The binder covers a mostly helical surface of COMM domain-containing protein 3 from Clastoptera arizonana, where leucines, isoleucines and phenylalanines lie among charged side chains and short loops. It is a 64-residue minibinder that meets this surface with two helices and a trailing loop. None of these binders has been made or tested, and every structure and binding outcome is computed.

Target sequence: MQLSPQVGIGLKRLTNQNLISDDTFKQILQTSSIILKNPESSLDKNLNHLCGSKGDIVKESFASLLTLFVESARHDLDSITFSSFLESYSTNSSRISNIVKVYNHFKDSFQQSLKHIGTFFPQIINVHWRLDKLL

Starting binder: SDFAAMLRSFRVLLRAFPPGKAAARLAKENGSTEALERLLRRAKRRYEDQLAEFQQFFTDDDDN

Structure prediction before any mutation:
């Protein structure tokens, strides 16, 4: 799995206590959990709160985190591989552990949702196909 | 507005998410056709396009 240098910078900032406080980190992680579990949820008020006067740093760290989650799920990374990949950017064990917990919940929930969404990809309906029975 | 635009782009990215390795593996195990493989490749390209749009929120040259 290859991430852009910009995503790497955002992950380093996300796990740097001098740039992003513990309270802001918890809000970023909680908001990401909500969005990943329910992409249709309305969070505009909470997100405006997150932006504040430090909007660019918070925005870029949050976007980097979301990119990490989606790309890791696309590559089907297990928890050990995902954690090891994060450790290449940071030594902040507490923040890494919390990010890994969110990834584990996201991956399981999102892959269950894909079974239902998969009806659009293999179901250009041709009733002779057995593939739709396996998704 | 910047966060709102970013999250709208992210929601589009999530909807473009490809079926993944598990679905592709099951398709191959059950004698997948070239038509299914073309659909999966097209879905992957759509996802990669949406990922590129989402990544515009990372650049140092952001329009402030």
């Amino acid at each position: 799995m290859q991430l852009s240098p910009q995503v790497g910078i955002g992950l380093k900032r996300l796990t740097n206590q001098n740039l992003i406080s513990d309270d802001t980190f918890k809000q970023i992680l909680q908001t990401s959990s909500i969005i990943l579990k329910n992409p249709e949820s309305s969070l505009d008020k909470n997100l405006n709160h997150l932006c504040g006067s430090k909007g660019d740093i918070v925005k870029e760290s949050f976007a980097s985190l979301l990119t990490l989650f989606v790309e890791s799920a696309r590559h089907d990374l297990d928890s050990i591989t995902f954690s090891s990949f994060l450790e290449s950017y940071s030594t902040n064990s507490s923040r890494i552990s919390n990010i890994v917990k969110v990834y584990n919940h996201f991956k399981d929930s999102f892959q269950q949702s894909l079974k239902h969404i998969g009806t659009f990809f293999p179901q250009i309906i041709n009733v002779h196909w057995r593939l739709d029975k396996l998704l | 507005s910047d966060f709102a635009a970013m999250l709208r782009s992210f929601r589009v990215l999530l909807r473009a998410f490809p079926p993944g390795k598990a679905a592709a593996r099951l398709a191959k195990e059950n004698g997948s056709t070239e038509a299914l493989e073309r659909l999966l490749r097209r879905a992957k390209r759509r996802y990669e396009d949406q990922l590129a749009e989402f990544q515009q929120f990372f650049t140092d040259d952001d329009d402030n």

Each mutant is built on the running best and compared with it. Swaps always refer to the binder.

## Mutant 1: positions 3 and 62

Predicted affinity goes up with F3→L + D62→S. In the first helix, leucine keeps phenylalanine's contacts with the target's L47, K59 and F62, and trades V58 for L50 as the pose shifts. The smaller side chain may settle more easily into this greasy patch, though the swaps arrive together. Loop position 62 has no steady contact before or after. This becomes the running best.

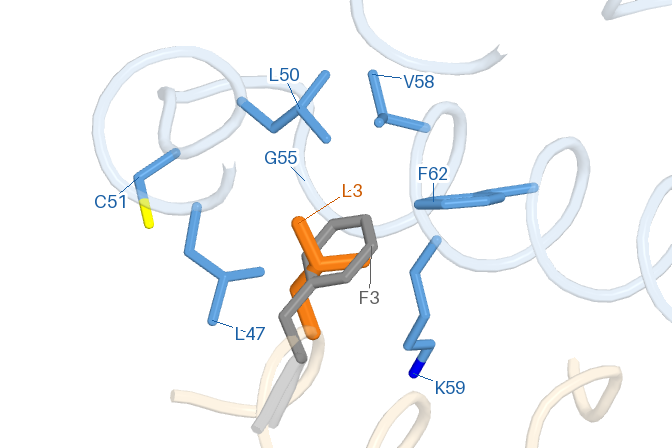
F3→L near the target's L47, L50 and F62, with the old side chain gray, the new one orange and target residues blue. These views use one predicted model apiece and draw its polar contacts as dashes; some don't hold up in repeat predictions, and the text doesn't count them.

## Mutant 2: positions 6, 17, 20 and 47

For M6→I + F17→I + G20→Y + Y47→T, the predicted change in binding is a large decrease. The mutant cannot be placed reliably. The binder's M6 lay against the target's F62 and L66, F17 against V70 and F110, and Y47 hydrogen-bonded to E71, while G20 only grazed R74. Shortening three interface side chains could be costly, but no single swap can be blamed.

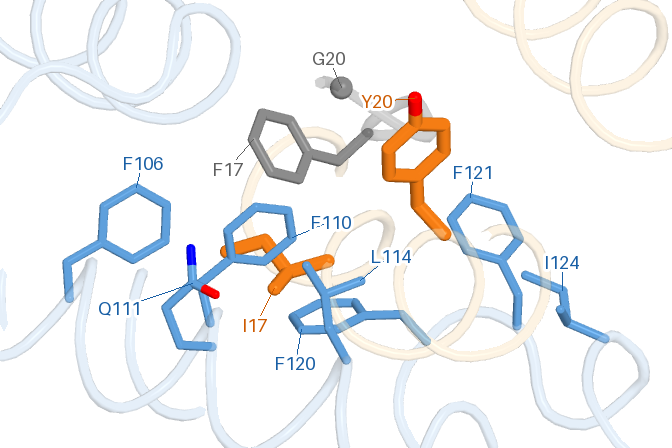
F17→I + G20→Y overlaid on the earlier pose, near the target's F106, F110 and L114.

## Mutant 3: position 10

F10→W makes the modelled binder far less sticky, with no dependable pose. The binder's F10 sits among the target's I35, L36, L66 and V70. Tryptophan is also aromatic, but its double ring is probably too bulky for this hydrophobic pocket.

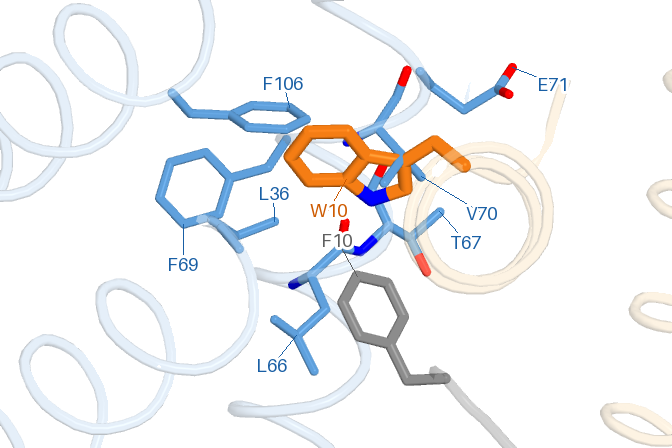
F10→W overlaid on the earlier pose, near the target's L36, L66 and V70.

## Mutant 4: position 47

After Y47→F, predicted binding is sharply reduced, and the pose becomes uncertain. This second-helix tyrosine rests against the target's R74 and hydrogen-bonds to E71. Phenylalanine keeps the ring and loses only the hydroxyl, which suggests that the hydrogen bond matters a great deal.

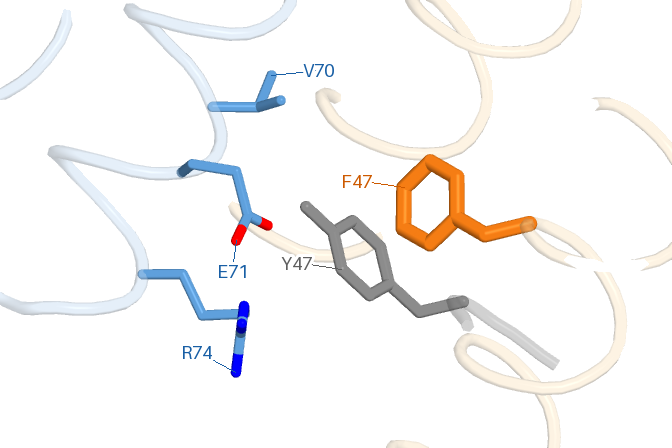
Y47→F overlaid on the earlier pose, beside the target's V70, E71 and R74.

## Mutant 5: position 3

Carrying L3→F, the binder is expected to bind less well than the running best. Its placement is unreliable, so we cannot tell what replaces leucine's contacts with the target's L47, L50, K59 and F62. Since the binder keeps S62, this reversal isolates position 3 and supports leucine as the better fit.

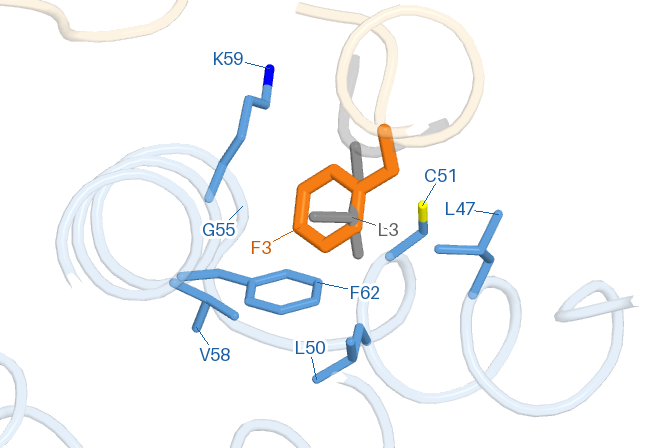
L3→F near the target's L47, L50, K59 and F62.

## Mutant 6: position 58

With F58→A, computed binding moves upward. The ring, late in the second helix, touched the target's Q6, V7, A63 and S64, and alanine keeps only A63. The pose shifts, bringing the binder's L7 against the target's I35 and its Q55 against T67, while its M6 leaves K59. Removing bulk may let the helices seat better. Alanine is carried forward.

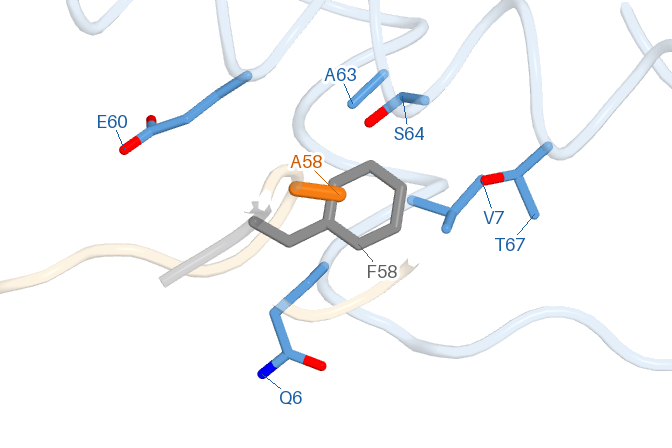
F58→A near the target's Q6, V7, A63 and S64.

## Mutant 7: positions 14, 51 and 55

Predicted affinity falls steeply with L14→F + L51→R + Q55→L. No trustworthy pose emerges. The binder's L14 touched the target's I35, L36 and P39, its L51 touched E71, and its Q55 touched T67. Arginine near a glutamate looks attractive on paper, but nearby charges need the right geometry to pair. The old contacts do not identify a culprit.

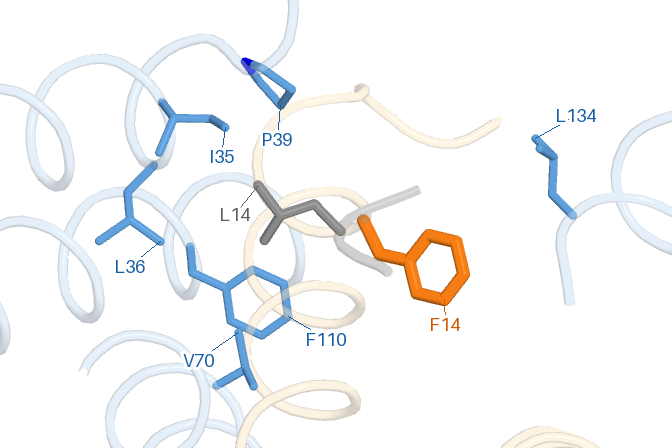
L14→F overlaid on the earlier pose, near the target's I35, L36 and P39.

## Mutant 8: position 60

D60→E brings essentially no change in predicted binding. The loop aspartate sat near the target's like-charged E60, whereas the longer glutamate forms a salt bridge with the target's R13 in a shifted pose. An exposed bridge on a flexible loop may simply be worth little. The running best keeps aspartate.

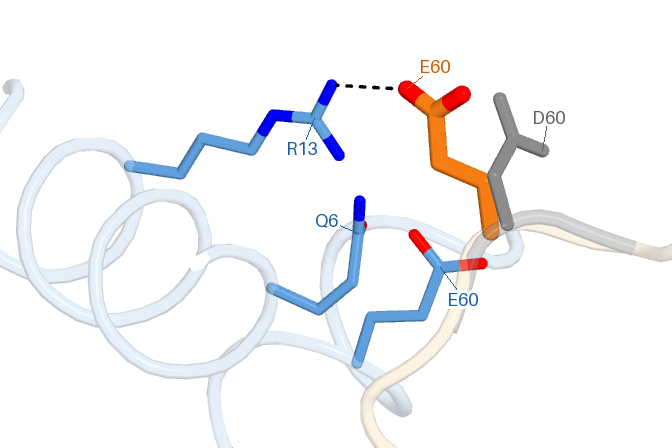
D60→E with the target's Q6, R13 and E60.

## Mutant 9: positions 7 and 51

L7→F + L51→R leaves the modelled binder much less sticky, without a reliable placement. The binder's L7 nestled among the target's I35, L43, L47 and F62, and its L51 lay against E71. Either added bulk or added charge could be responsible, though the arginine is shared with mutant 7.

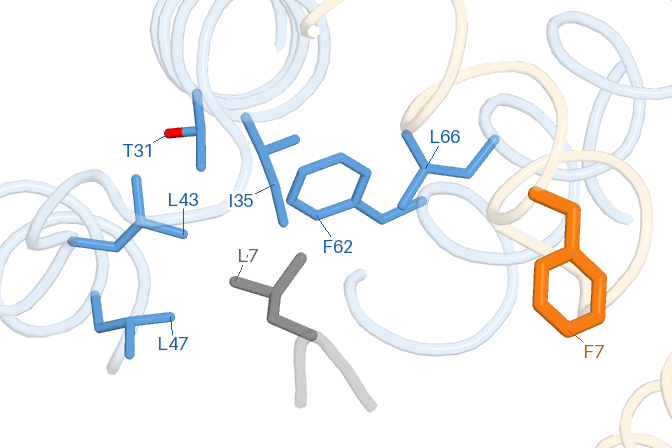
L7→F overlaid on the earlier pose, among the target's I35, L43, L47 and F62.

## Mutant 10: positions 6, 10, 46 and 58

Binding after M6→H + F10→L + R46→F + A58→T is predicted to be greatly reduced, and the pose is unresolved. Histidine brings polarity to a position facing the target's F62, A63 and L66, leucine may underfill the pocket by L36 and V70, and threonine adds a branch beside A63. The binder's R46 had no steady contact. These effects cannot be separated.

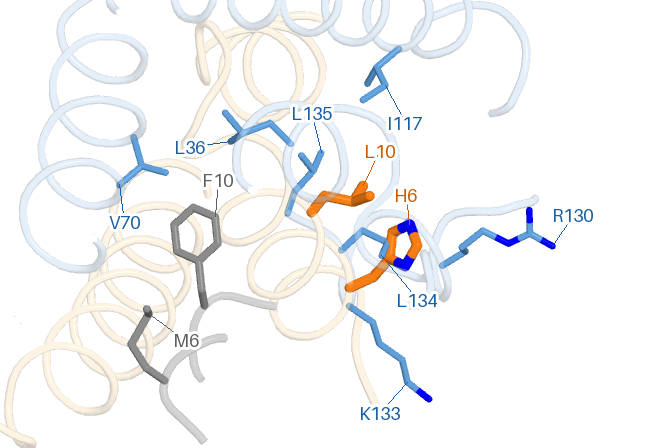
M6→H + F10→L overlaid on the earlier pose, with target residues including L36, V70 and L134.

## Mutant 11: positions 55 and 58

Carrying Q55→L + A58→G, the binder falls far behind the running best in predicted binding. It has no convincing pose. The original side chains touched the target's T67 and A63, respectively. Glycine removes a methyl group and tends to loosen helices, a plausible cause that this pair cannot establish.

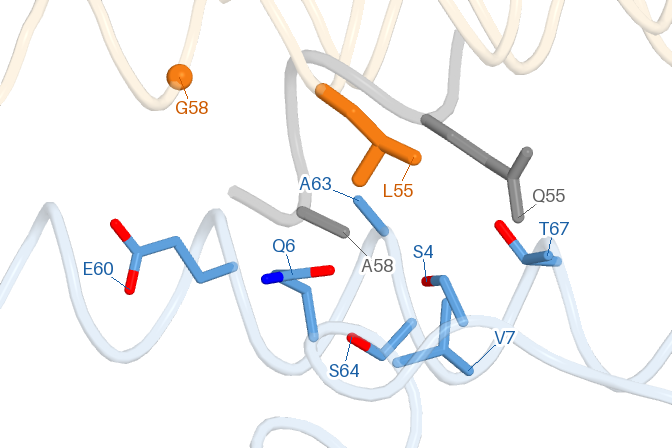
Q55→L + A58→G overlaid on the earlier pose, near the target's A63 and T67.

## Mutant 12: positions 14, 18 and 61

For L14→F + P18→V + D61→P, computed binding points upward. As the pose shifts, position 14 keeps the target's P39 and exchanges I35 and L36 for the aromatic F106 and F110. Position 18 moves from the target's R74 to F110, and the binder's K21 gains F110 and a salt bridge to D76. Position 61 still only brushes the target's E60.

Better hydrophobic coverage around the target's F110 is a likely explanation, perhaps helped by removing a proline from the helix. All three swaps are kept, and L14→F is evidently acceptable in different company from mutant 7.

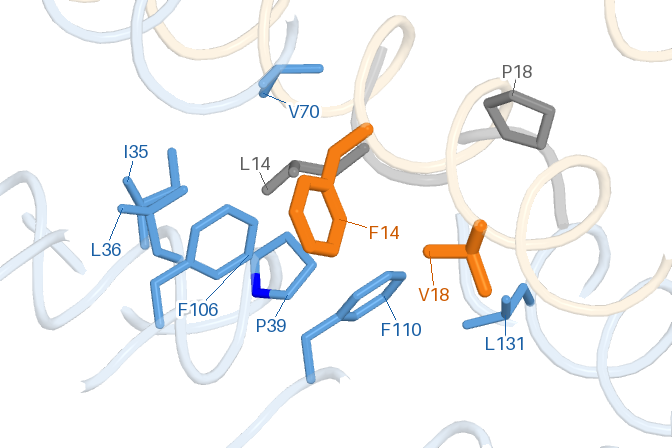
L14→F + P18→V near the target's P39, F106 and F110.

## Mutant 13: positions 7, 55 and 60

Predicted affinity stays about the same with L7→F + Q55→L + D60→E. Position 7 adds the target's T31, L43 and L66 to I35, L47 and F62, but the binder's M6 loses L66. Position 55 still touches the target's T67, and position 60 keeps a backbone hydrogen bond to the target's E60 while escaping nearby like charges.

Extra contacts bring no net gain, and the running best stands. Still, tolerance of these swaps casts suspicion on L51→R in mutants 7 and 9 and A58→G in mutant 11.

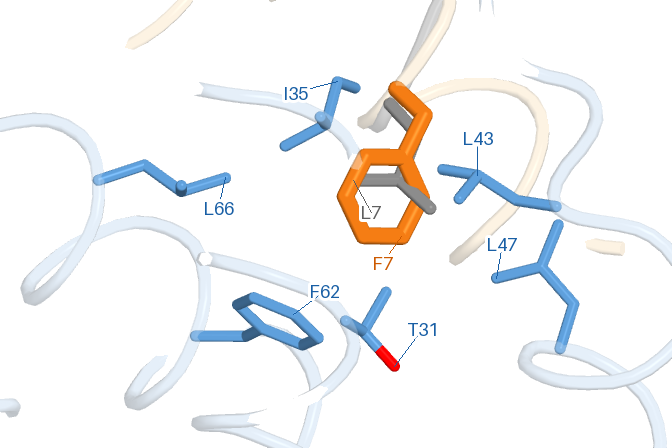
L7→F among the target's T31, I35, L43, L47, F62 and L66.

## Mutant 14: positions 15, 25 and 55

The predicted change for R15→L + R25→M + Q55→S is a large loss of binding. No pose can be trusted. The binder's R15 formed a salt bridge with the target's E40, which leucine cannot make. Its R25 lay along the target's L114 and K115, and its Q55 met T67. The lost bridge may matter, but it is not tested alone.

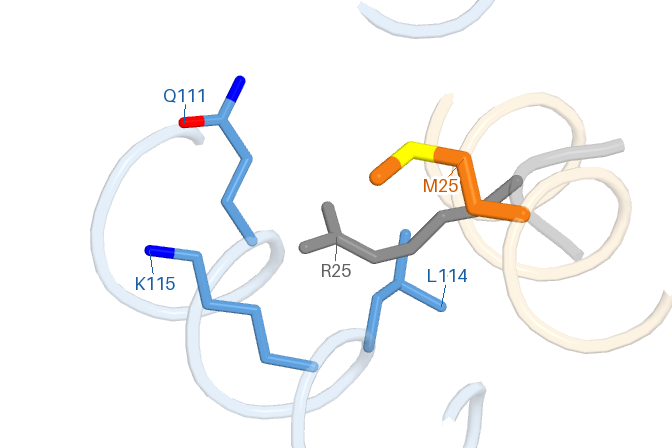
R25→M overlaid on the earlier pose, near the target's Q111, L114 and K115.

## Mutant 15: positions 6, 47, 51 and 62

M6→F + Y47→D + L51→R + S62→Y renders the binder far less sticky in the prediction, with its placement in doubt. Aspartate replaces the hydrogen-bonding tyrosine with a negative charge near the target's E71, which L51 also touched. Rings replace the binder's flexible M6, by the target's F62, and its S62, which skimmed D56. Mutant 4 makes position 47 a strong suspect.

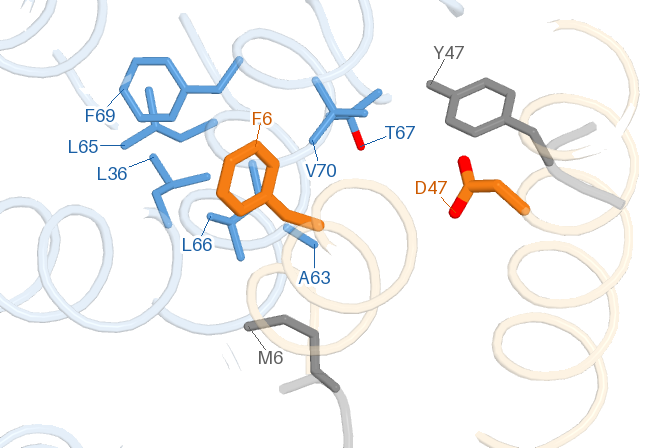
M6→F + Y47→D overlaid on the earlier pose, with the target's A63, L66 and V70.

## Mutant 16: positions 21, 24, 30 and 57

After K21→M + A24→M + N30→Q + F57→I, predicted binding is improved. Position 21 gives up its salt bridge to the target's D76, keeps F110 and L114, and adds R74, so a nonpolar chain may suit this patch. The binder's M24 and I57 make only glancing contact, and Q30 makes no steady contact.

Elsewhere, the binder's F14 gains the target's V70, its S62 hydrogen-bonds to D56, and its D60 makes a backbone hydrogen bond to K59. Contacts from its M6 to L66 and F17 to A73 disappear. The four swaps share the credit and enter the running best.

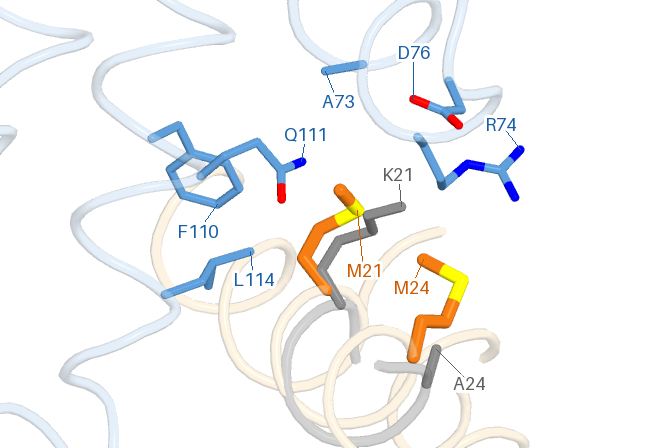
K21→M + A24→M near the target's R74, D76, F110 and L114.

## Mutant 17: positions 10, 25, 38 and 60

Carrying F10→E + R25→Q + R38→E + D60→E, the binder is badly impaired in predicted binding. It has no reliable pose. Glutamate at position 10 is the likeliest problem, since it would bury a charge among the target's I35, L36, L66 and V70. The binder's R25 also touched the target's L114 and K115, while R38 had no steady partner and D60→E was tolerated earlier.

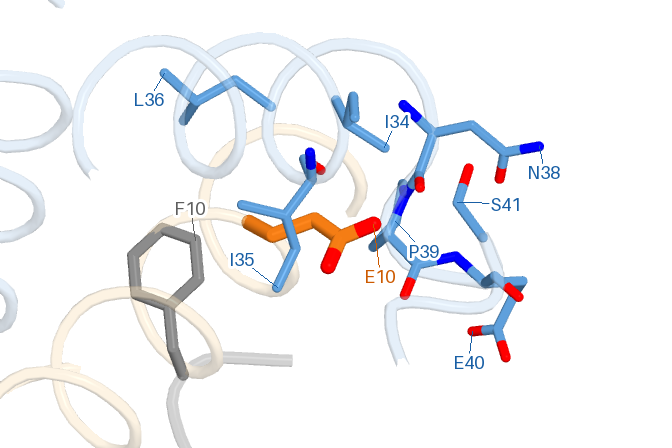
F10→E overlaid on the earlier pose, near the target's I35, L36 and P39.

## Mutant 18: position 58

With A58→G, computed binding heads steeply downward, and the pose becomes uncertain. Alanine only grazes the target's K59, E60 and A63, so lost contacts hardly explain this. More likely it steadies the second helix, without glycine's flexibility or phenylalanine's bulk.

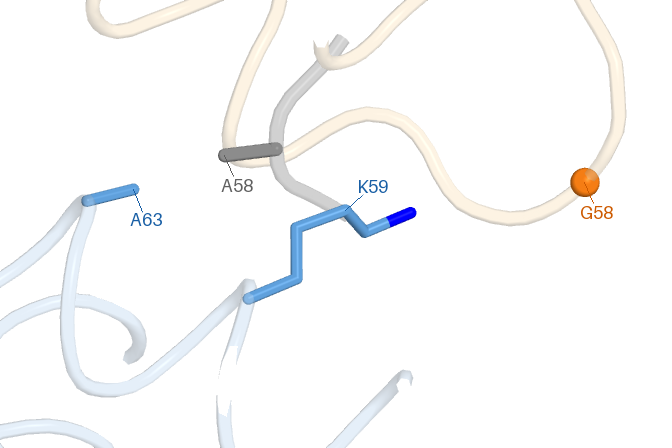
A58→G overlaid on the earlier pose, beside the target's K59 and A63.

## Mutant 19: positions 51 and 58

Predicted affinity drops sharply with L51→R + A58→G, again without a dependable pose. Arginine replaces the leucine lying against the target's E71 and fails to rescue the glycine. Since A58→G alone causes a large loss, this says little about arginine itself.

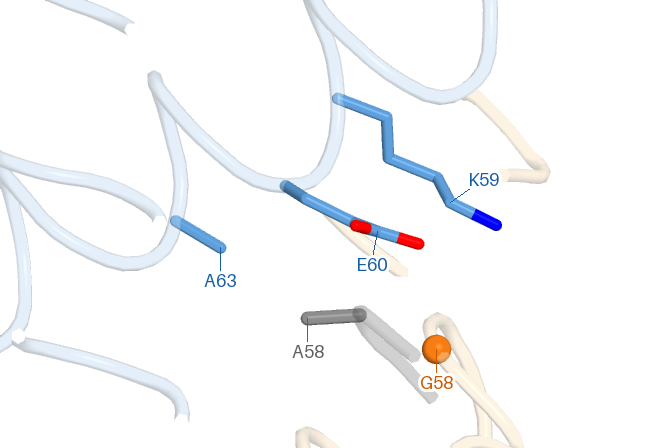
A58→G overlaid on the earlier pose, beside the target's K59, E60 and A63.

## What this target wants

The overall best is mutant 16, which includes the swaps from mutants 1, 6 and 12. It is predicted to bind far better than the start, with a confidently modelled interface.

Final binder: SDLAAMLRSFRVLFRAFVPGMAAMRLAKEQGSTEALERLLRRAKRRYEDQLAEFQQIATDPSDN

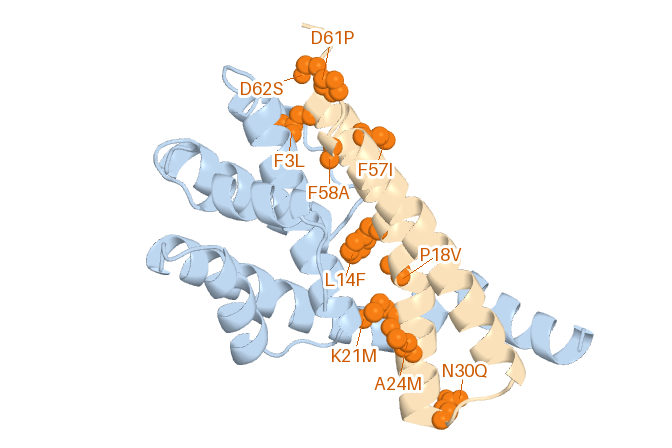
The final complex, with the target pale blue, the binder pale orange and side chains that differ from the start as orange spheres.

The predictions favor a hydrophobic stripe along the binder's first helix. Leucine at 3 meets the target's L47 and L50, M6 and L7 cover its F62, and phenylalanine at 10 fills the pocket of I35, L36, L66 and V70. Farther along, the binder's F14, F17, V18 and M21 surround the target's F110, although their separate contributions are unresolved.

Polar contacts flank that stripe. The best supported is the binder's Y47 hydrogen bond to the target's E71. The design also keeps R11 bonded to the target's backbone at P39 and S41, and R15 paired with E40. In the second helix, F54 rests on the target's A63 and L66, and position 58 does best as a small, helix-friendly alanine.

The predictions argue against phenylalanine at 3, tryptophan at 10, losing the hydroxyl at 47, and glycine at 58. Charge at 10 and arginine at 51 also look risky, though both appear only alongside other swaps. Additional contacts, such as a salt bridge from loop position 60, do not necessarily raise predicted affinity.